# Designing a nanobody against a bacterial nucleotidyl transferase domain protein

The target is a bacterial polymerase nucleotidyl transferase domain-containing protein.

Target sequence: MDKEMLDTINQYKKNLEALGIRAKKIIIYGSYASGNARTDSDLDLLVLSNDLKNMDLWERLCILGRARLGIKRPMEILGMTEEEYETEHGFSFIRDEVKAKGIEII

Starting nanobody, numbered sequentially rather than by an antibody scheme: QLQLVESGGGLVQAGGSLRLSCTASGSVSHMGWFRQGPGKEREFVAYISRSGTNTYYADSVKGRFTISRDNAKNTLYLQMNSLKSEDTAVYYCAAKDSRPYDFDVWGKGTRVTVSS

Here is the predicted structure of the unmutated complex.
């Protein structure tokens, strides 16, 4: 994990907090977690926050996307509650990519 | 202004198959399908990430429907197999604009009727 990436994730966390979303965990997955990232690869993040509880998938994409304001690095952000993450439904990649290979930042 | 145009709806018998398409007039990121049945609220059907590698399905369609996209054509697809009368609905394409991160765009919908 390089310092620039960590600084980017910390800035994203601050932007989330400004929108009322407190990240319990932020997990890197995908190419950056597996070591196969190119310089133009998206940084794939999974945000765990119970502040997402009353939002559907589309609402979550909206607020998580809004928190990217001012960040130049290409990012793809998904979010779920801790309970949803523990019981995992609908996202088969959670078991194989996030839980098995993900890098927890906070 | 970004526009989404659905096609492929129609009348089909139960157990049959139908493929919906949705063409975007410009660059889009996340895409999905929603539907609204008679007397029901609009409900989520399927989601696909910008790269096409992450997908998610509502439980009611999992195993029967497949979402896909062709980014070279700016086109989203929904392959619907083993159709049931409960799948009767107007199907809507939705996308996030690649430039504005919090902006939704919706198509006008295409009607699917499943008869027994």
């Amino acid at each position: 994990m390089d310092k620039e990436m960590l600084d980017t994730i910390n800035q994203y966390k601050k932007n989330l907090e400004a929108l009322g979303i407190r990240a319990k965990k932020i997990i890197i997955y995908g190419s950056y977690a597996s070591g196969n990232a190119r310089t133009d690869s998206d940084l794939d993040l999974l945000v765990l926050s119970n502040d997402l509880k009353n939002m559907d998938l589309w609402e979550r994409l909206c607020i998580l996307g809004r928190a990217r304001l001012g960040i130049k690095r290409p990012m793809e952000i998904l979010g779920m509650t801790e309970e949803e993450y523990e019981t995992e439904h609908g996202f088969s990649f959670i078991r194989d990519e996030v839980k098995a290979k993900g890098i927890e930042i906070i | 202004q970004l526009q989404l145009v659905e096609s492929g709806g129609g009348l089909v018998q139960a157990g049959g198959s139908l493929r919906l398409s949705c063409t975007a007039s410009g660059s889009v990121s996340h895409m999905g399908w929603f539907r609204q049945g008679p007397g029901k609220e609009r409900e989520f059907v399927a989601y696909i990430s910008r790269s096409g590698t992450n997908t998610y399905y509502a439980d009611s369609v999992k195993g029967r429907f497949t979402i896909s996209r062709d980014n070279a054509k700016n086109t989203l697809y929904l392959q619907m197999n083993s159709l049931k009368s409960e799948d009767t609905a107007v199907y809507y394409c939705a996308a996030k604009d690649s430039r504005p991160y919090d902006f939704d765009v919706w198509g006008k919908g295409t009607r699917v009727t499943v008869s027994s």

Every structure and every effect on binding here is computed, not measured.

## Around the target's Trp58 and Glu76

Suppose we mutate the binder's alanine 95 to methionine, where the alanine only grazes the target's Trp58. What happens to binding?

Prediction: Binding decreases. The variant cannot be placed reliably on the target, perhaps because a long side chain disturbs the base of the binder's third binding loop. The starting design remains the running best.

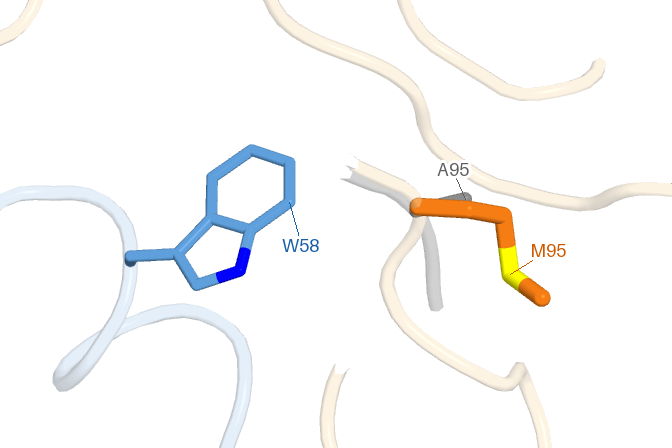
Alanine 95 to methionine beside the target's Trp58, with the old side chain gray, the new one orange and the target blue. These views use one predicted model apiece and draw its polar contacts as dashes; only those that persist from model to model count as bonds in the text.

The binder's His30 rests against the target's Leu61 and Glu76. Is the histidine 30 to phenylalanine variant better, worse, or the same as the running best?

Prediction: Worse. No dependable binding arrangement emerges. Phenylalanine keeps a ring but lacks histidine's polar nitrogens, which may matter beside an acidic residue.

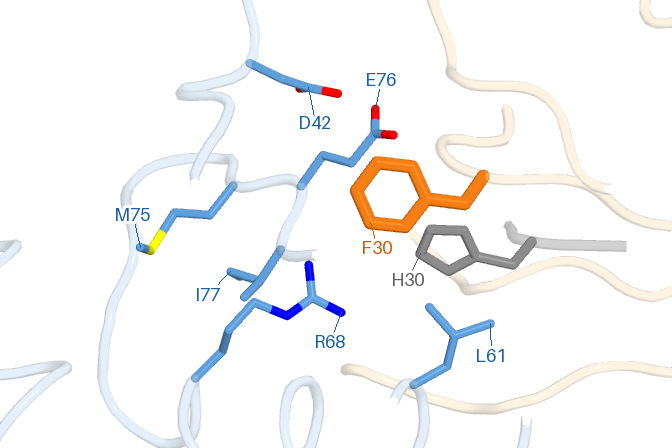
Histidine 30 to phenylalanine, with target residues including Leu61 and Glu76.

The binder's Ser49 just reaches the target's Glu76. Is serine 49 to isoleucine harmful or helpful?

Prediction: Very harmful, apparently. The modelled complex becomes uncertain. A branched, greasy side chain probably makes a poor neighbor for a carboxylate, which needs water or hydrogen-bond donors.

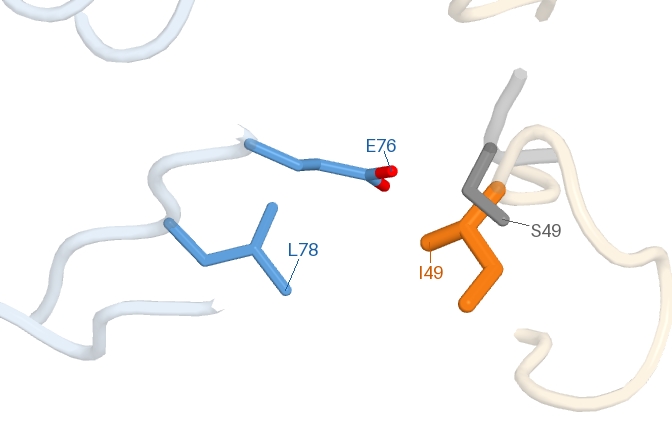
Serine 49 to isoleucine near the target's Glu76 and Leu78.

The binder's Tyr101 brushes the target's Cys62, Gly65 and Arg66. Is the tyrosine 101 to alanine variant expected to be the better binder?

Prediction: No, worse, and its position on the target is unclear. Such light contacts hardly explain the loss, though the ring may help shape its own loop.

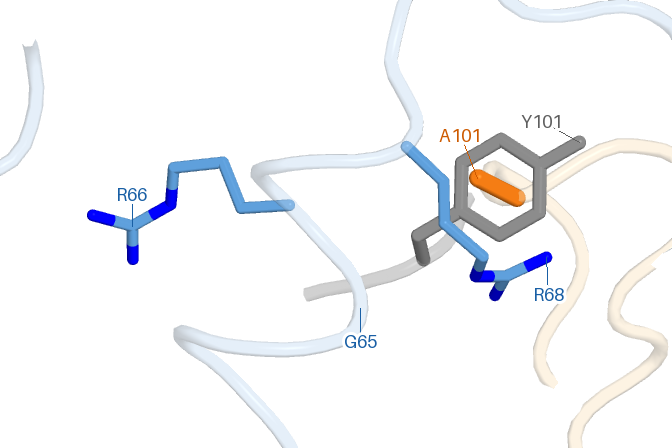
Tyrosine 101 to alanine beside the target's Gly65, Arg66 and Arg68.

The binder's Lys96 lies against the target's Trp58 and Leu61 and hydrogen-bonds to that tryptophan's backbone. What happens to binding if we change lysine 96 to leucine?

Prediction: Binding increases, and this variant becomes the running best. Leu96 contacts the target's Trp58, Leu61 and now Cys62. Elsewhere, the binder's Ser49 and Ser51 gain hydrogen bonds to the target's Glu76, the latter through backbone, and the binder's Asp102 meets the target's Gly65. The binder's Asp104 loses its hydrogen bond to Trp58. Leucine probably suits this hydrophobic patch because it covers it without burying a charge.

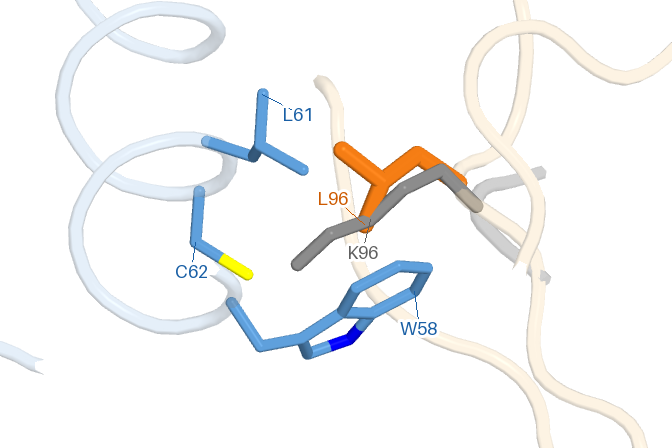
Lysine 96 to leucine with the target's Trp58, Leu61 and Cys62.

The binder's Ser49 now hydrogen-bonds to the target's Glu76. Does serine 49 to asparagine leave the design better, worse, or the same?

Prediction: Better, so the mutation is carried forward with Leu96. Asn49 keeps the bond and also presses against Glu76. The binder's Asp104 regains its bond to the target's Trp58, while the binder's Ser51 and Asn54 lose theirs to the target's Glu76 and Tyr29, respectively. Asparagine is close to isoleucine in size, so polarity and shape seem to matter more here than bulk.

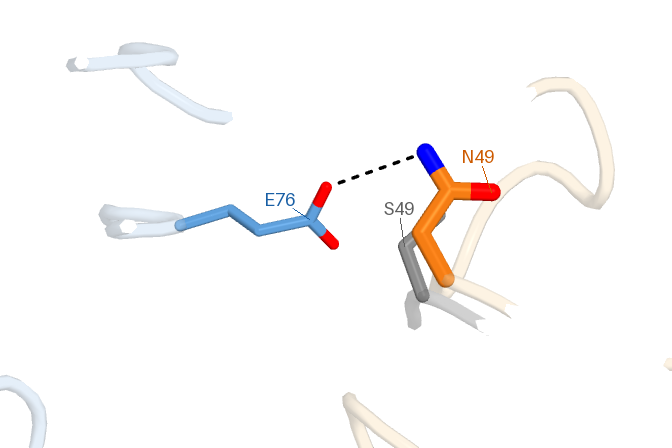
Serine 49 to asparagine beside the target's Glu76.

## The third binding loop and the target's helix

The binder's Ser98 makes a backbone hydrogen bond with the target's Arg68. Is serine 98 to alanine harmful or helpful?

Prediction: Neither, apparently, and serine stays. Ala98 only skims Arg68, which is also no longer near the like charge of the binder's Arg50. Either the bond is worth little, or reduced repulsion offsets its loss.

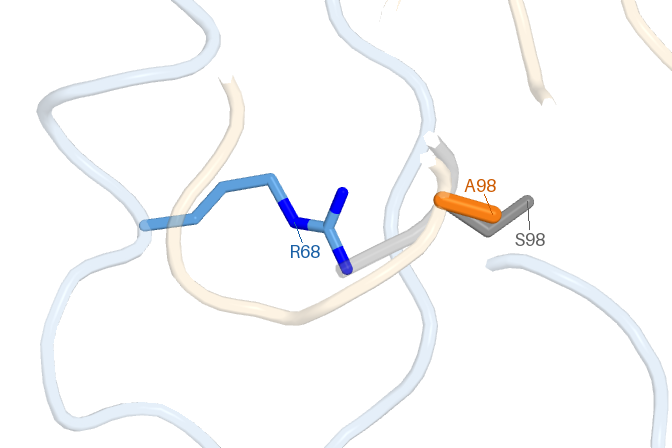
Serine 98 to alanine beside the target's Arg68.

In the running best, the binder's Asp102 has no consistent contact with the target. Should the aspartate 102 to glycine variant be the better binder?

Prediction: No, worse. Gly102 lightly meets the target's Cys62, Gly65 and Arg66. The binder's Tyr56 gains contact with the target's Leu57, but the backbone hydrogen bond between the binder's Arg50 and the target's Glu76 disappears. The cost may come from that distant shift rather than from glycine itself.

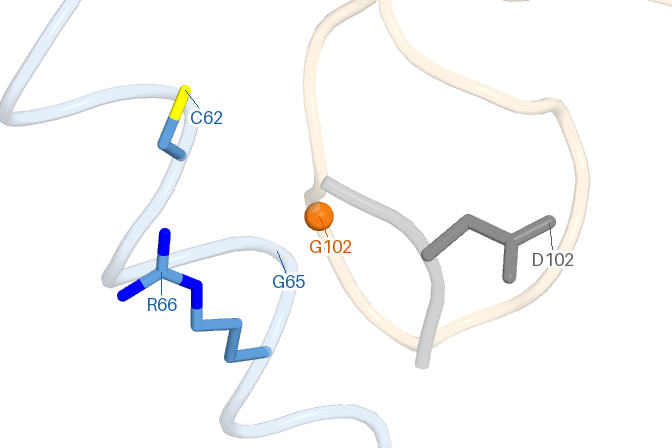
Aspartate 102 to glycine near the target's Cys62, Gly65 and Arg66, with the old binder laid onto the new pose.

## The surface around the target's Leu61

The binder's framework residue Tyr47 sits on the target's Leu57 and Leu61. Suppose we mutate tyrosine 47 to glutamate: what happens to binding?

Prediction: Binding decreases sharply. No convincing complex forms, likely because a charge replaces the ring that covered two leucines.

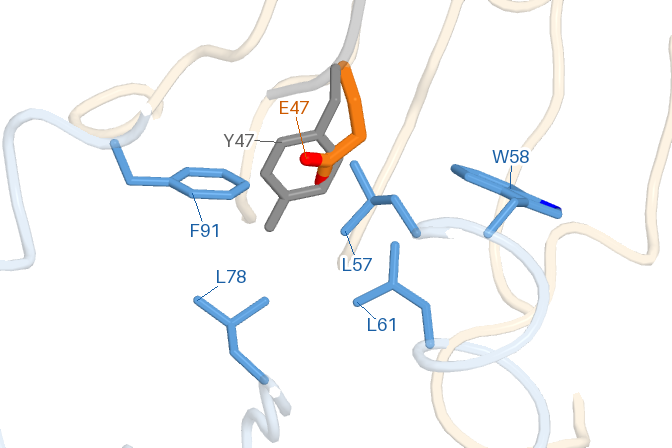
Tyrosine 47 to glutamate, laid onto the earlier design's pose, near the target's Leu57, Trp58 and Leu61.

The binder's His30 contacts the target's Leu61 and Glu76, and the binder's Asn54 contacts the target's Phe93. Is a variant combining histidine 30 to asparagine with asparagine 54 to tyrosine better, worse, or the same?

Prediction: Far worse. There is no trustworthy placement to inspect, and this variant alone cannot tell us which mutation is responsible.

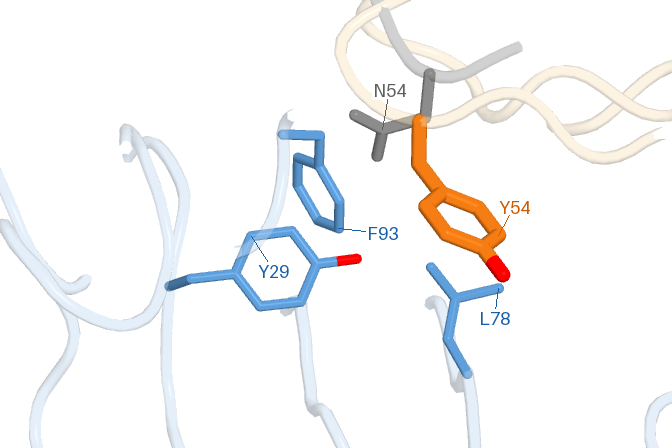
Asparagine 54 to tyrosine with the target's Tyr29, Leu78 and Phe93.

Now take histidine 30 to asparagine alone, again replacing the binder's ring against the target's Leu61 and Glu76. Harmful or helpful?

Prediction: Very harmful, apparently. The binder again finds no clear seat, possibly because asparagine is too small to span both target residues. This mutation suffices for a large loss, so the effect of tyrosine at binder position 54 remains unknown.

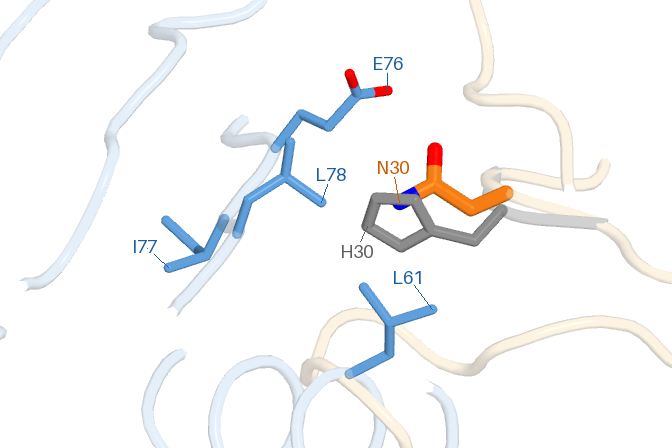
Histidine 30 to asparagine, laid onto the earlier design's pose, near the target's Leu61 and Glu76.

The binder's Ala95 still makes only glancing contact with the target's Trp58. Is the alanine 95 to tryptophan variant expected to bind better?

Prediction: No, far worse, with no well-defined complex. Together with the methionine result, this suggests that a position can have little target contact and still have no room to grow.

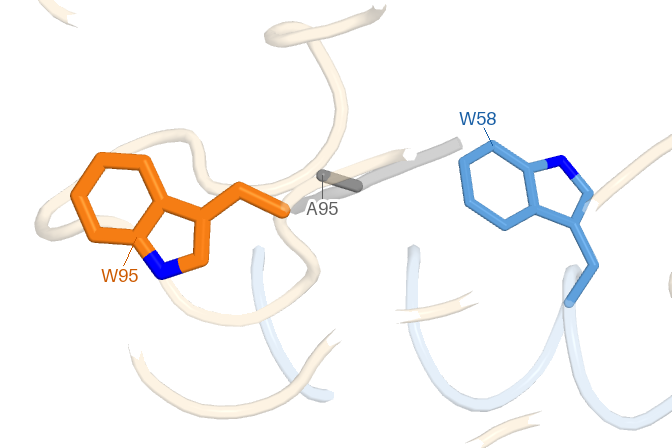
Alanine 95 to tryptophan beside the target's Trp58.

## The second binding loop and its neighbors

The binder's Asn54 leans on the target's Phe93. What happens to binding when we change asparagine 54 to isoleucine?

Prediction: Binding increases greatly, and Ile54 joins the running best. It contacts the target's Tyr29 and Leu78 as well as Phe93, and the binder's Arg50 is no longer close to the target's Arg68. The likely reason is that a nonpolar side chain fits this aromatic and aliphatic cluster better than an amide does.

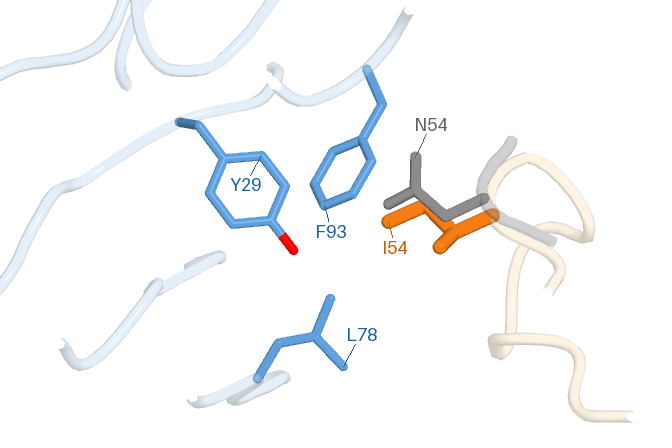
Asparagine 54 to isoleucine with the target's Tyr29, Leu78 and Phe93.

The binder's Tyr56 lies against the target's Phe91. Is the tyrosine 56 to isoleucine variant better, worse, or the same?

Prediction: About the same, so tyrosine is retained. Ile56 also meets Phe91, suggesting that this contact does not require an aromatic ring.

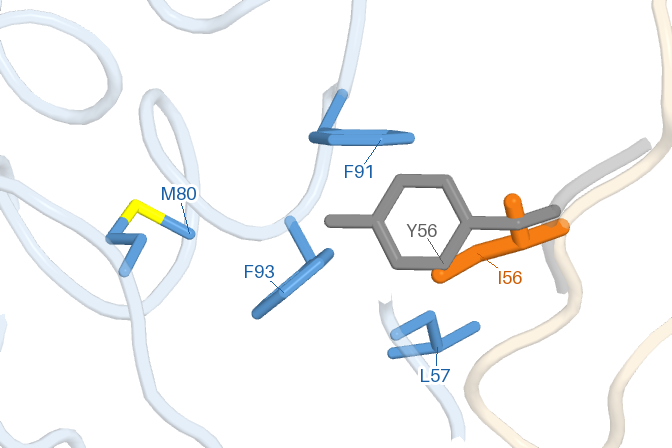
Tyrosine 56 to isoleucine among the target's Leu57, Met80, Phe91 and Phe93.

The binder's Arg50 forms a salt bridge with the target's Asp42 and a backbone hydrogen bond with its Glu76. Is arginine 50 to histidine harmful or helpful?

Prediction: Neither, apparently, and arginine stays. His50 keeps the backbone bond but loses the salt bridge. That charge pair may add little, as often happens when water competes for both partners.

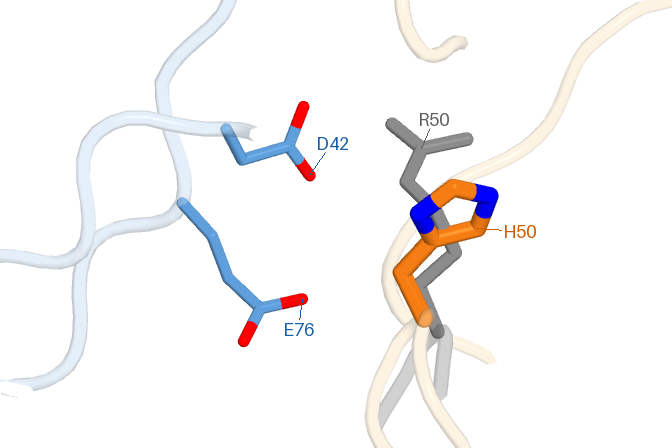
Arginine 50 to histidine beside the target's Asp42 and Glu76.

## Across the target's Trp58, Leu61 and Glu76

The binder's His30 still spans the target's Leu61 and Glu76. Should the histidine 30 to glutamine variant be the better binder?

Prediction: No, worse. Gln30 holds on to Glu76 but loses Leu61. The target's Arg68 also loses its backbone hydrogen bond with the binder's Ser98 and again lies near the binder's Arg50. Histidine's combination of a compact ring and polarity seems hard to replace.

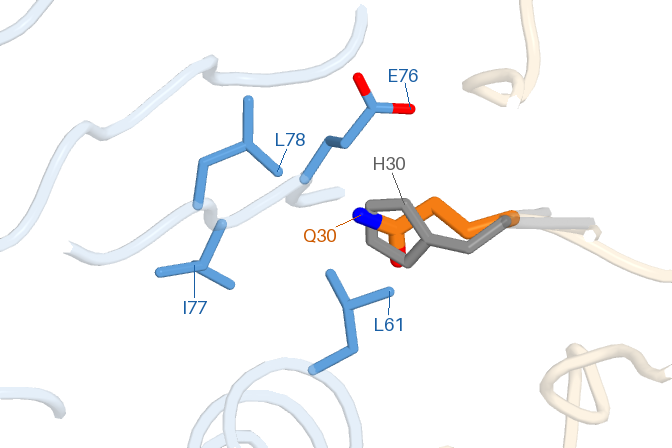
Histidine 30 to glutamine with the target's Leu61, Glu76, Ile77 and Leu78.

The binder's Asp102 now grazes the target's Cys62. The binder's Asp104 contacts the target's Trp58 and Cys62, hydrogen-bonding to the tryptophan. What happens to binding if we combine aspartate 102 to glycine with aspartate 104 to threonine?

Prediction: Binding increases, and both mutations are carried forward. Thr104 keeps the bond and the packing with Trp58, while Gly102 brushes the target's Cys62, Gly65 and Arg66. Elsewhere, the binder gains a hydrogen bond from Ser29 to the target's Glu76, contact from Tyr47 to the target's Trp58, and a salt bridge from Asp97 to the target's Arg68. The binder's Ser98 loses its backbone bond to that arginine.

Removing two negative charges may let the loop settle differently. Glycine alone was unfavorable in an earlier design and threonine is untested alone, so the credit belongs to the pair.

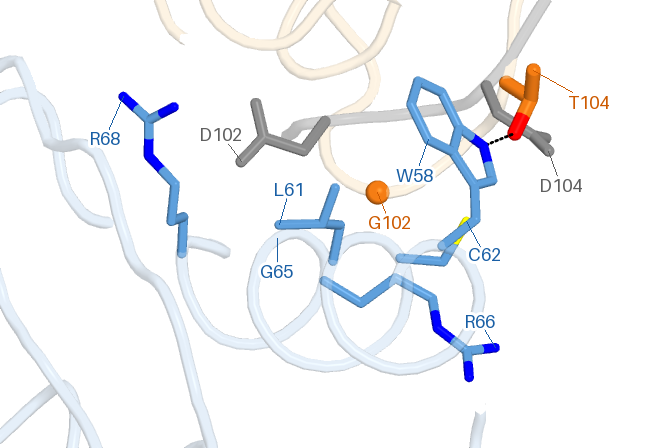
Aspartate 102 to glycine and aspartate 104 to threonine, with target residues including Trp58, Cys62, Gly65 and Arg66.

The binder's His30 touches the target's Leu61 and Glu76, while the binder's Ala95 scarcely reaches the target's Trp58. Is histidine 30 to phenylalanine together with alanine 95 to aspartate better, worse, or the same?

Prediction: Far worse. Phe30 keeps both contacts and adds the target's Leu78, while Asp95 has no stable partner on the target. The binder loses the Ser29 bond to Glu76, along with the Asp97 salt bridge and Tyr101 packing at the target's Arg68. We cannot divide the blame, but losses in the surrounding loops may outweigh the extra local contact.

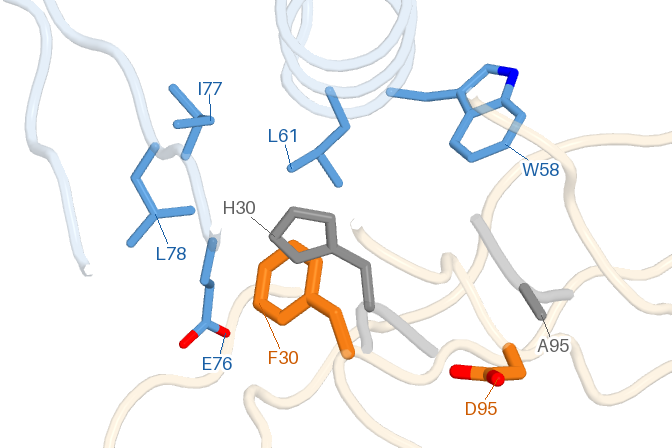
Histidine 30 to phenylalanine and alanine 95 to aspartate near the target's Trp58, Leu61, Glu76 and Leu78.

The binder's Ala94 sits against the target's Trp58. Is alanine 94 to methionine harmful or helpful?

Prediction: Very harmful, apparently. Met94 still meets Trp58, but the binder's Tyr47 no longer does. The binder also loses its Ser29 bond to the target's Glu76 and its Phe103 contact with the target's Arg66. The longer side chain probably wedges apart a snug fit.

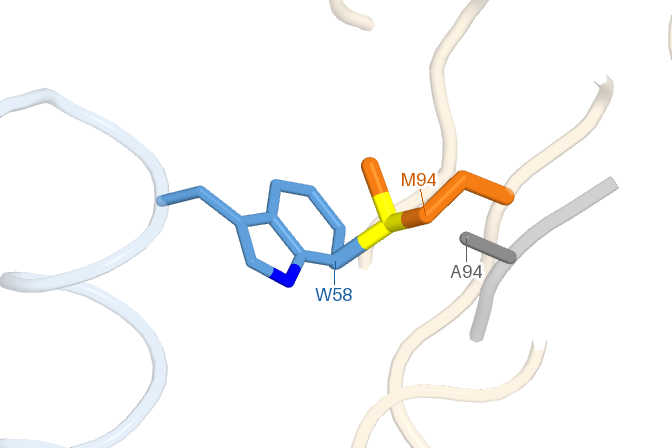
Alanine 94 to methionine beside the target's Trp58.

## The whole interface

The best design overall carries serine 49 to asparagine, asparagine 54 to isoleucine, lysine 96 to leucine, aspartate 102 to glycine and aspartate 104 to threonine. It is predicted to bind far better than the start, with a confidently modelled interface.

Final sequence: QLQLVESGGGLVQAGGSLRLSCTASGSVSHMGWFRQGPGKEREFVAYINRSGTITYYADSVKGRFTISRDNAKNTLYLQMNSLKSEDTAVYYCAALDSRPYGFTVWGKGTRVTVSS

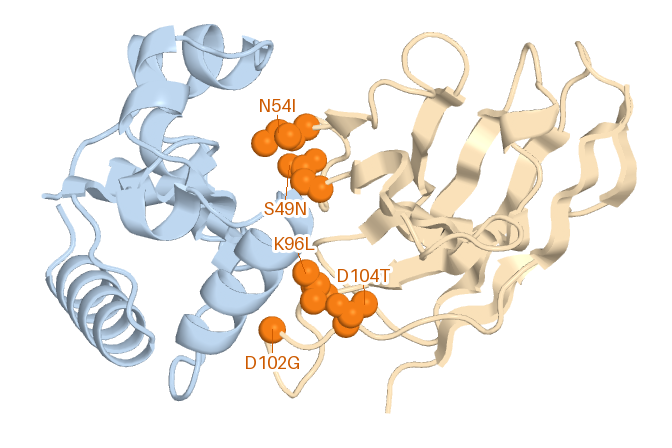
The final complex, with the target pale blue, the binder pale orange and side chains that differ from the start as orange spheres.

So what does this target want? The predictions favor a largely nonpolar cover over its Leu57, Trp58 and Leu61, supplied by the binder's Phe34, Phe44, Tyr47, Ala94 and Leu96, with Thr104 adding a hydrogen bond. They also favor isoleucine at binder position 54, against the target's Tyr29, Leu78 and Phe93.

Around the target's Glu76, the modelled preference is for polar partners: the binder's Ser29 and Asn49 make hydrogen bonds, and its His30 bridges to the hydrophobic patch. The binder's Asp97, Tyr101 and Phe103 engage the target's Arg68 and Arg66, in a loop where Gly102 and Thr104 are favored together. There is some freedom at binder position 50, which tolerates histidine, and at 56, which tolerates isoleucine.

The predictions argue against enlarging the binder's Ala94 or Ala95, putting an acid at 47 or a branched hydrophobe at 49, trimming Tyr101 to alanine, or exchanging His30 for phenylalanine, asparagine or glutamine.